# Computed edits to a minibinder for a CheY-like response regulator

The target is a CheY-like response regulator from the archaeon *Methanocella*, and the binder is a 92-residue minibinder.

Target sequence: MPMIECSPACRVGIAIVEDEKELVKVYEKAFSRRKIEICFIAYDGLEAVKLYLSCTPRPHAVLMDYRLPIMNGLEATSEIKKIDPEAKVIFLSADVSVRDDAMKAGAFAFLKKPASLKEILDTVQKALGRIPAV

Starting binder sequence: QSIRELFRRNIKGFARDLRREMRRDSGKRFDIYYRYYDDEDDDEGGDIVLLDFIILEYPEDEEDEDDEENIKVWDFPLKVTREELEAFLAAQ

Structure prediction before any mutation:
Amino acid sequence: MPMIECSPACRVGIAIVEDEKELVKVYEKAFSRRKIEICFIAYDGLEAVKLYLSCTPRPHAVLMDYRLPIMNGLEATSEIKKIDPEAKVIFLSADVSVRDDAMKAGAFAFLKKPASLKEILDTVQKALGRIPAV
Amino acid sequence: QSIRELFRRNIKGFARDLRREMRRDSGKRFDIYYRYYDDEDDDEGGDIVLLDFIILEYPEDEEDEDDEENIKVWDFPLKVTREELEAFLAAQ
């Protein structure tokens, strides 16, 4: 169904939170090919929280890496959920032991590394509501 | 043989050695990047640093090169001393 009318709760695209610039370039290319708009990119957890707070409209979802400088992904997820309880944070980590903490912090999904770009993109599109129920 | 033993054996060439060993064992190609953080909760005098290697794992299938979505993303954190980190960085 096409979106002819934008609701007051409209959101735009996705935020990427990842401090490795070469990986960000990989994500940017993959998202572009899937026609997923990027709302903002943050290179540490504190920057992610600050950008989320000021971003209008808010992103549909946040791809959040666990290991980040200054403020890690778990802390940043908790802060973003305080700002916006409806935020959909997709948590990405090689450390499975933090899965329960991420879900308690309010993550929408937890992706264990190694993860393919396909798995990441599919999860992002699910958060965007673009993958039909089959 | 542990990744930590490989690191201590050749700190300066570790990323290159790791990439070579992973390719030999799997036949796949890898790009390896790194990042590091001071451990804020380190009560041992701030001597320990987390050195995290970010790995892009490329699929073996050259015929299916139309979709980069098969690239896998993962990382491997390694706790190292500041002296070890400085030796590693000096070689980069």

The structures, contacts and changes in binding described here are all computed; none has been measured.

## E68S

E68S shortens a binder loop residue and removes its charge, and predicted binding is about the same as for the starting design. The edit is not carried forward, so the starting design remains the working design. The original E68 lies against the target's K29 and R33 and forms salt bridges with both. S68 has only marginal contact with R33 and L117. The lost salt bridges seem to be worth little overall in the calculation, perhaps because they sit in a flexible, charged stretch.

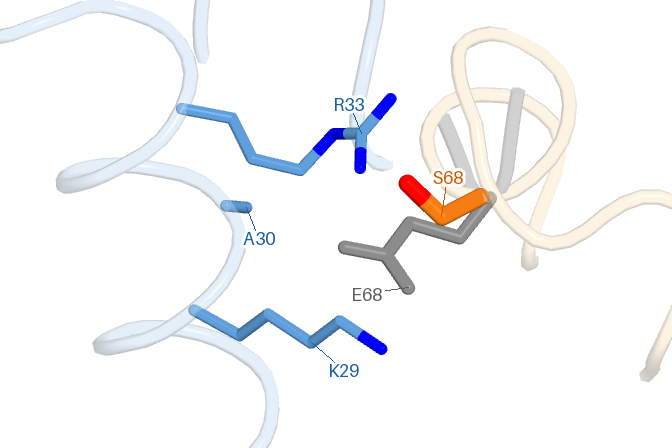
Close-up of E68S, with the old side chain in gray, the new one in orange and the target's K29, A30 and R33 in blue. Only one of the repeated predictions is pictured each time, with dashes for its possible hydrogen bonds; the discussion ignores those that don't recur across predictions.

## I71D

I71D puts an acid in place of a hydrophobic residue in the binder loop just before strand 3, and it is strongly disfavored by the calculation. The working design keeps I71, which packs against the target's L117 and pairs with it backbone to backbone. The model gives no reliable placement for D71, so its new contacts cannot be read. A likely reason for the drop is that a charged side chain is a poor partner for a leucine.

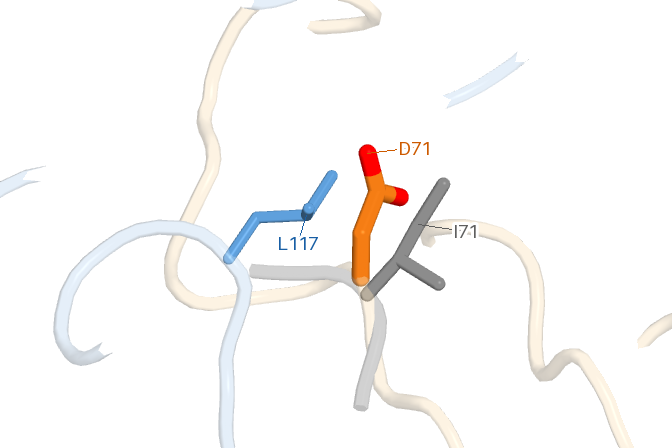
Close-up of I71D beside the target's L117.

## K72L

K72L replaces a charged strand 3 residue of the binder with a hydrophobic one of similar length. The design ranks level with the working design, which stays unchanged. K72 packs on the target's A115 and S116, while L72 keeps only the contact with S116. K72 makes no salt bridge here, which may be why losing its charge costs so little.

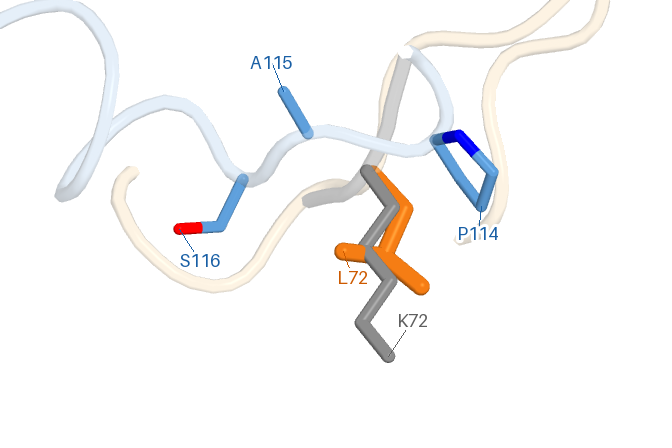
Close-up of K72L with the target's P114, A115 and S116.

## D75E

D75E lengthens an acidic side chain in strand 3 of the binder without changing its charge. The design is a better predicted binder than the starting design, and E75 is carried forward. D75 forms a salt bridge with the target's K113. E75 keeps that bridge, adds one with the target's R67 and packs on A94, although it also comes near the like-charged D65. The longer side chain probably helps by reaching both basic residues at once.

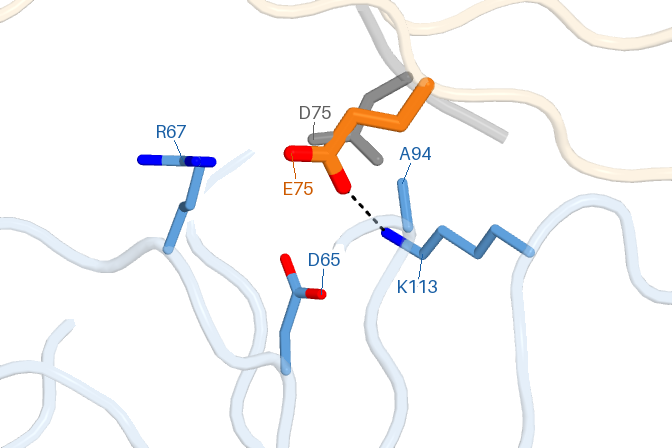
Close-up of D75E with the target's D65, R67, A94 and K113.

## K72I

K72I places a branched hydrophobic residue in strand 3, now alongside E75. Predicted binding hardly moves, and the edit is left out of the working design. K72 here packs on the target's P114 and A115; I72 packs on P114 and S116. Nearby, the binder's E69 loses its backbone pairing with L117. One modest packing contact replaces another, in keeping with the flat result.

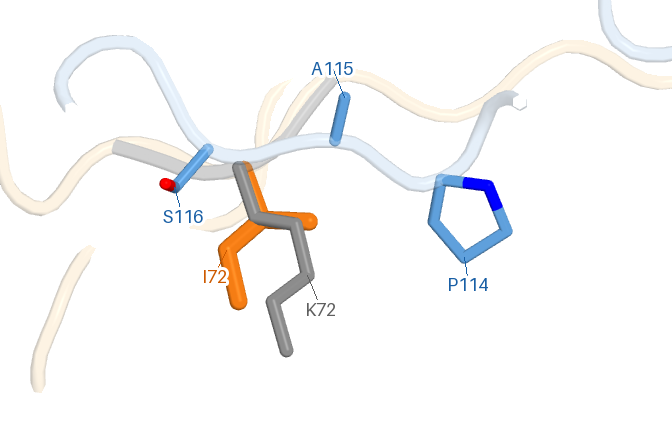
Close-up of K72I with the target's P114, A115 and S116.

## K72Q/V73Y

K72Q/V73Y changes two neighboring strand 3 residues of the binder, and the pair ranks far worse than the working design, which retains K72 and V73. Before the edits, K72 packs on the target's P114 and A115, while V73 packs on L23 and pairs through its backbone with A115. Neither new residue is placed reliably. The large aromatic ring of Y73 may be hard to fit where a small valine sat, but the two edits were made together, so the loss cannot be assigned to either one.

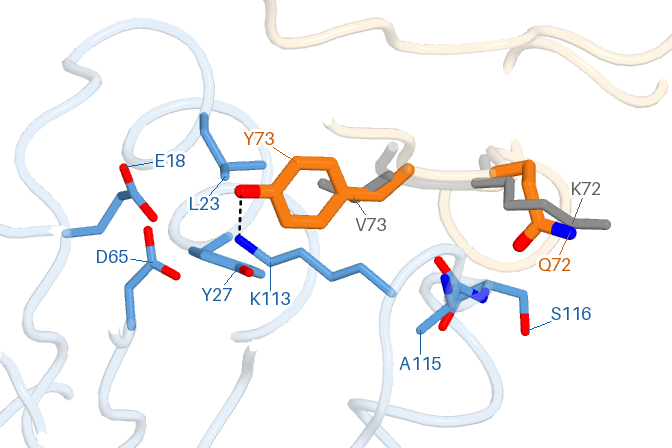
Close-up of K72Q/V73Y, with target residues including L23, K113, A115 and S116.

## K72V

K72V puts a smaller branched hydrophobic residue at the same strand 3 position. It is neither favored nor disfavored by the calculation, and K72 stays. V72 packs on the target's P114, A115 and S116, one residue more than K72 touches. Elsewhere, the binder's E68 gains packing on A30, and E69 loses its backbone pairing with L117. These small gains and losses may roughly cancel.

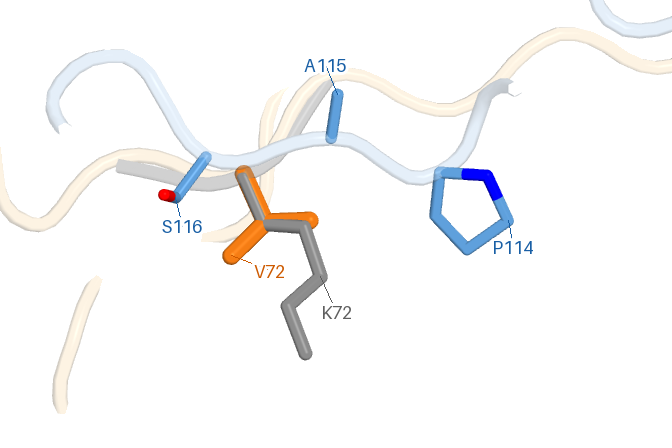
Close-up of K72V with the target's P114, A115 and S116.

## R35N/E69F

R35N/E69F removes a positive charge from strand 1 of the binder and a negative one from its loop. Together the edits leave predicted binding about where it was, and neither is adopted. R35 forms salt bridges with the target's E18, D19 and D65 and hydrogen-bonds to the backbone of R67; N35 keeps only a hydrogen bond to E20. E69 has a salt bridge with R34, whereas F69 packs on R33, R34 and L121 and keeps its backbone pairing with K118 but not with L117. The new packing may offset some of the lost charge pairing, though the paired test cannot show how much each edit contributes.

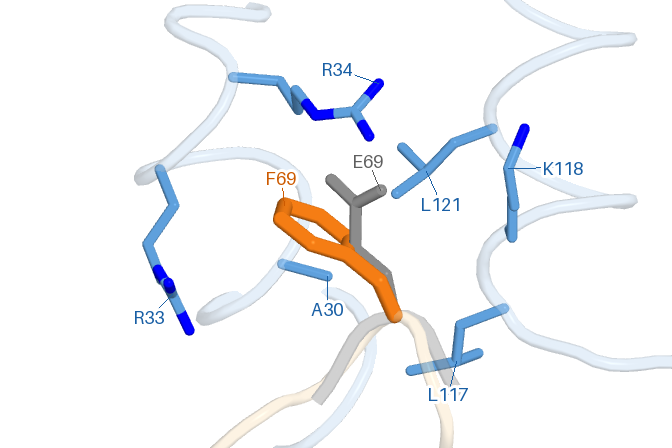
Close-up of the E69F edit, with target residues including R33, R34, K118 and L121.

## R35Y

R35Y swaps the strand 1 arginine for an uncharged aromatic residue, and the design is a much poorer predicted binder. R35 is retained. Its salt bridges with the target's E18, D19 and D65 vanish, as does its hydrogen bond to the backbone of R67, leaving Y35 packed on E20. The binder's E75 also loses its salt bridge with R67, and E69 its backbone pairing with L117. Lost charge alone is a doubtful explanation, since R35N/E69F lost it too and held level; the bulky ring may add to the problem.

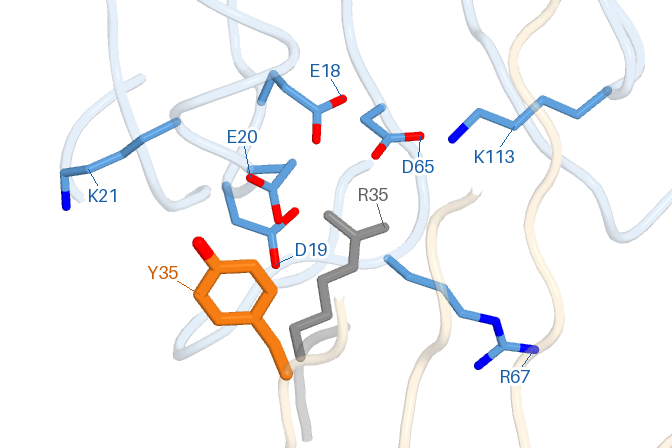
Close-up of R35Y, with target residues including E18, D19, E20, D65 and R67.

## E68I/P77A

E68I/P77A makes a loop residue hydrophobic and trims a strand 3 proline to alanine. The combination is favored by the calculation, and both edits join E75 in the working design. E68 had packed on and formed salt bridges with the target's K29 and R33; I68 packs instead on V26, K29 and A30. P77 had packed on R67, which A77 scarcely meets. The binder's D66 gains a salt bridge with R33, while R35 no longer packs on D19. Hydrophobic contact with V26 and A30 is a plausible source of the gain, but the test does not separate I68 from A77.

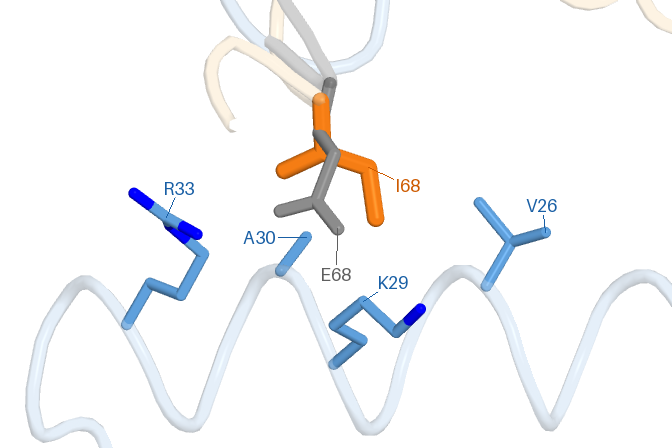
Close-up of the E68I edit with the target's V26, K29, A30 and R33.

## D52G/E75L

D52G/E75L removes two acidic side chains, one from strand 2 and one from strand 3, and predicted binding is far weaker. The working design keeps both acids. D52 has only slight contact with the target's R67, whereas E75 forms salt bridges with R67 and K113 and packs on A94. Neither G52 nor L75 is placed reliably. Leucine cannot pair with the two basic residues, which may account for much of the loss, although the glycine could also contribute.

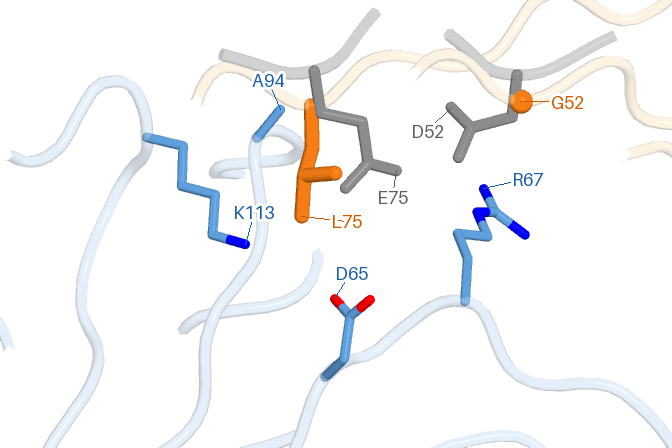
Close-up of D52G/E75L with the target's D65, R67, A94 and K113.

## E69D

E69D shortens an acidic loop residue of the binder while keeping its charge. The design ranks about equal to the working design, and E69 remains. D69 preserves the salt bridge with the target's R34, the backbone pairing with L117 and K118, and the packing on K118. It gives up the contact with L121, and the neighboring K72 stops packing on A115. Keeping the charge probably keeps most of what this residue offers.

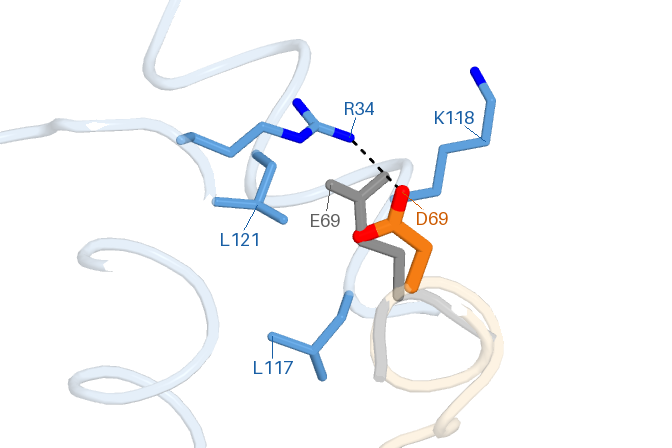
Close-up of E69D with the target's R34, L117, K118 and L121.

## D66E/K72I

D66E/K72I lengthens a loop acid and makes the strand 3 lysine hydrophobic. Predicted binding shows no clear change, and neither edit is kept. D66 packs on the target's R33, forms a salt bridge with it and hydrogen-bonds to it through the binder backbone; E66 retains only that backbone bond. K72 packs on P114, A115 and S116, and I72 loses A115 from that set. The contacts alone do not explain why losing the salt bridge costs so little.

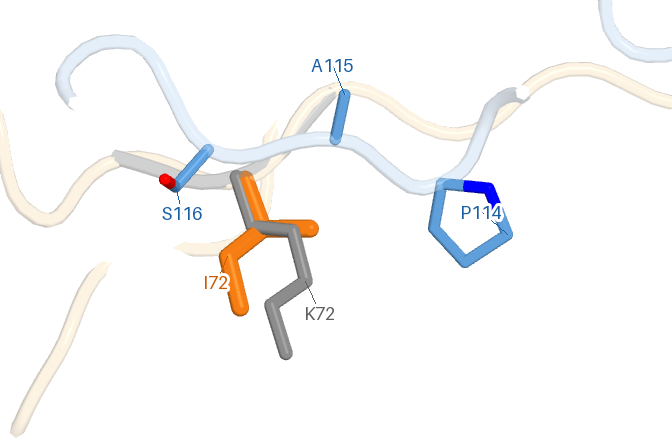
Close-up of the K72I edit with the target's P114, A115 and S116.

## D66E

D66E tests the longer loop acid on its own. The calculation again finds little difference, and D66 stays in the working design. As before, the side chain's salt bridge and packing with the target's R33 disappear, while the hydrogen bond from the binder backbone to R33 remains. That surviving bond may be the steadier part of this contact.

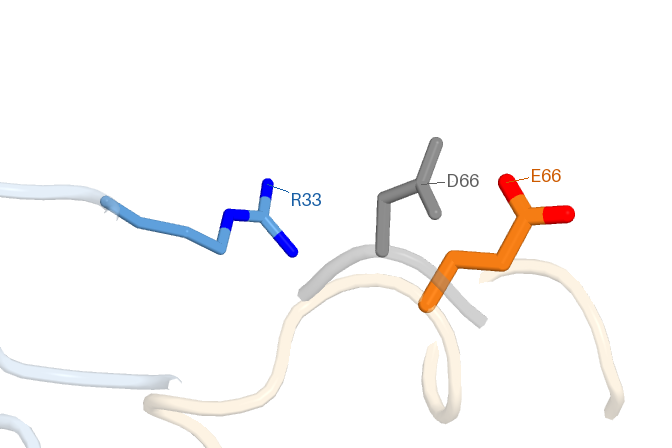
Close-up of D66E with the target's R33.

## E40P/D52N

E40P/D52N changes a loop residue and a strand 2 residue of the binder, and the design ranks about the same as the working design, which is left as it was. Position 40 has no steady contact with the target before or after the edit, and position 52 only grazes R67 in both cases. Other contacts shift: R35 loses its salt bridge with D65, and both R35 and Y37 lose hydrogen bonds to the backbone of R67, while E75 gains packing on K113 and A77 on R67. The flat result fits two positions that contribute little directly.

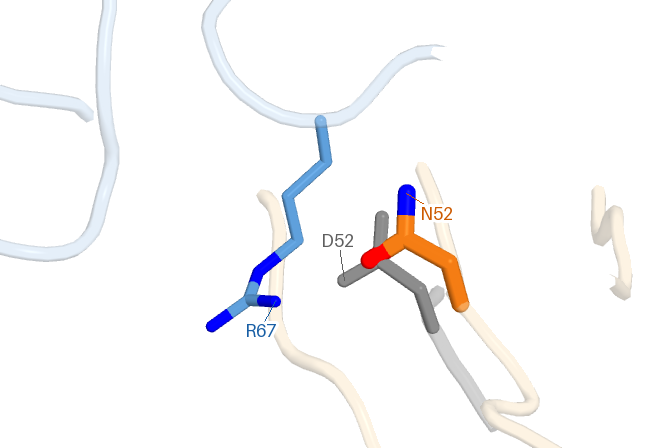
Close-up of the D52N edit with the target's R67.

## R35H/I71E

R35H/I71E alters the strand 1 arginine and the hydrophobic loop residue together, and it is heavily disfavored by the calculation. Both original residues stay. R35 forms salt bridges with the target's E18, D19 and D65, and I71 packs on and pairs with L117. Neither replacement has a dependable modelled position. An acid beside L117 is a likely contributor, as I71D also fell sharply, but the share due to H35 is unknown.

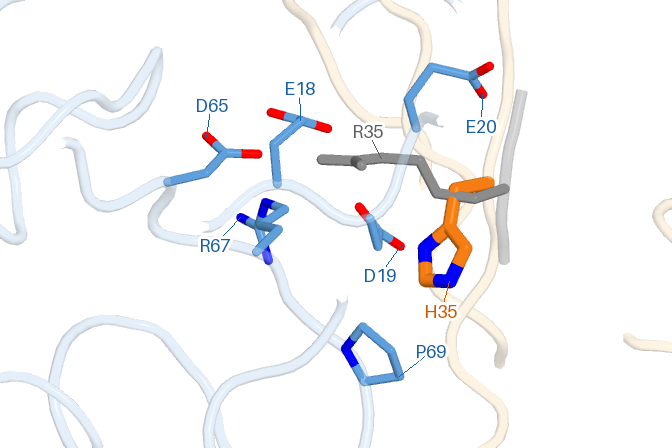
Close-up of the R35H edit, laid onto the earlier design's pose, with target residues including E18, D19, D65 and R67.

## R35Q/K72I

R35Q/K72I replaces two basic residues with a polar one and a hydrophobic one. Predicted binding stays near that of the working design, and the edits are set aside. Q35 trades the salt bridges with the target's E18, D19 and D65, and the hydrogen bond to the backbone of R67, for a single hydrogen bond to E20. I72 packs on P114 and S116. An uncharged polar side chain seems tolerable at position 35, at least in this pairing.

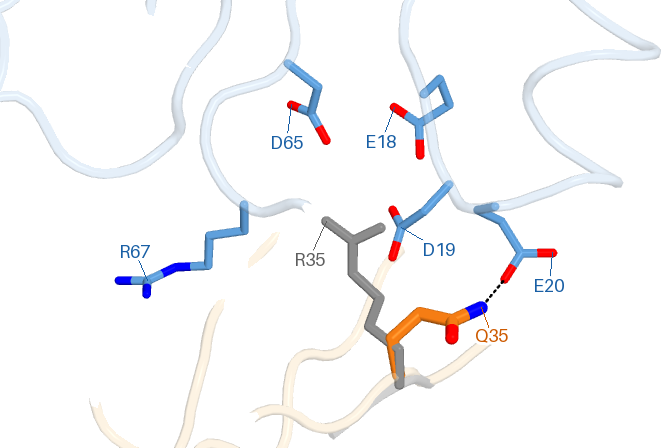
Close-up of the R35Q edit with the target's E18, D19, E20, D65 and R67.

## K72R

K72R keeps the positive charge in strand 3 but changes the side chain that carries it. The design ranks on a par with the working design, and K72 is retained. K72 packs on the target's P114, A115 and S116, while R72 packs on S116 alone. With neither residue forming a salt bridge, the swap offers no obvious electrostatic gain.

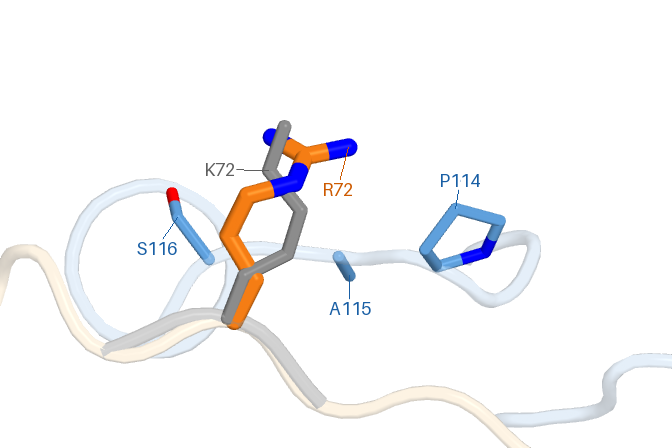
Close-up of K72R with the target's P114, A115 and S116.

## The final design

The best-ranked design carries D75E/E68I/P77A and is a better predicted binder than the starting design.

Final binder sequence: QSIRELFRRNIKGFARDLRREMRRDSGKRFDIYYRYYDDEDDDEGGDIVLLDFIILEYPEDEEDEDDIENIKVWEFALKVTREELEAFLAAQ

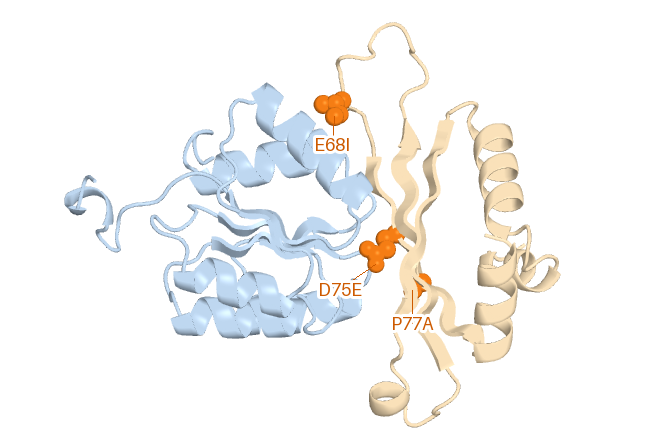
The whole final complex, with the target in pale blue, the binder in pale orange and the side chains that differ from the start as orange spheres.

## What this target wants from a binder

The predictions favor a hydrophobic residue at binder position 71, against the target's L117. Aspartate there is strongly disfavored, and glutamate also fails, though alongside R35H. At position 75 they favor a glutamate that reaches both R67 and K113; leucine does badly, but only in company with D52G.

Position 68 appears to suit a hydrophobic side chain facing V26, K29 and A30. That lesson is tentative, because I68 arrived with P77A, while serine made little difference. At position 35, arginine answers the acidic group of E18, D19 and D65. Asparagine and glutamine hold level in paired edits, so the charge is not strictly required, but tyrosine is best avoided. Histidine was seen only beside I71E and remains unresolved.

Position 72 is permissive: leucine, isoleucine, valine and arginine all rank about the same as lysine. Its neighbor V73 is better left small until tyrosine is tried without K72Q. An acid at position 69 can pair with R34, and the shorter aspartate serves about as well as glutamate. At position 66, aspartate and glutamate rank alike.

Y33, Y37, L50, I54 and W74 also touch the target in the final model, but none was varied, so their importance is untested. Overall, the predictions favor acids that meet the target's basic residues and hydrophobic side chains against its nonpolar patches, and they warn against placing an acid next to L117.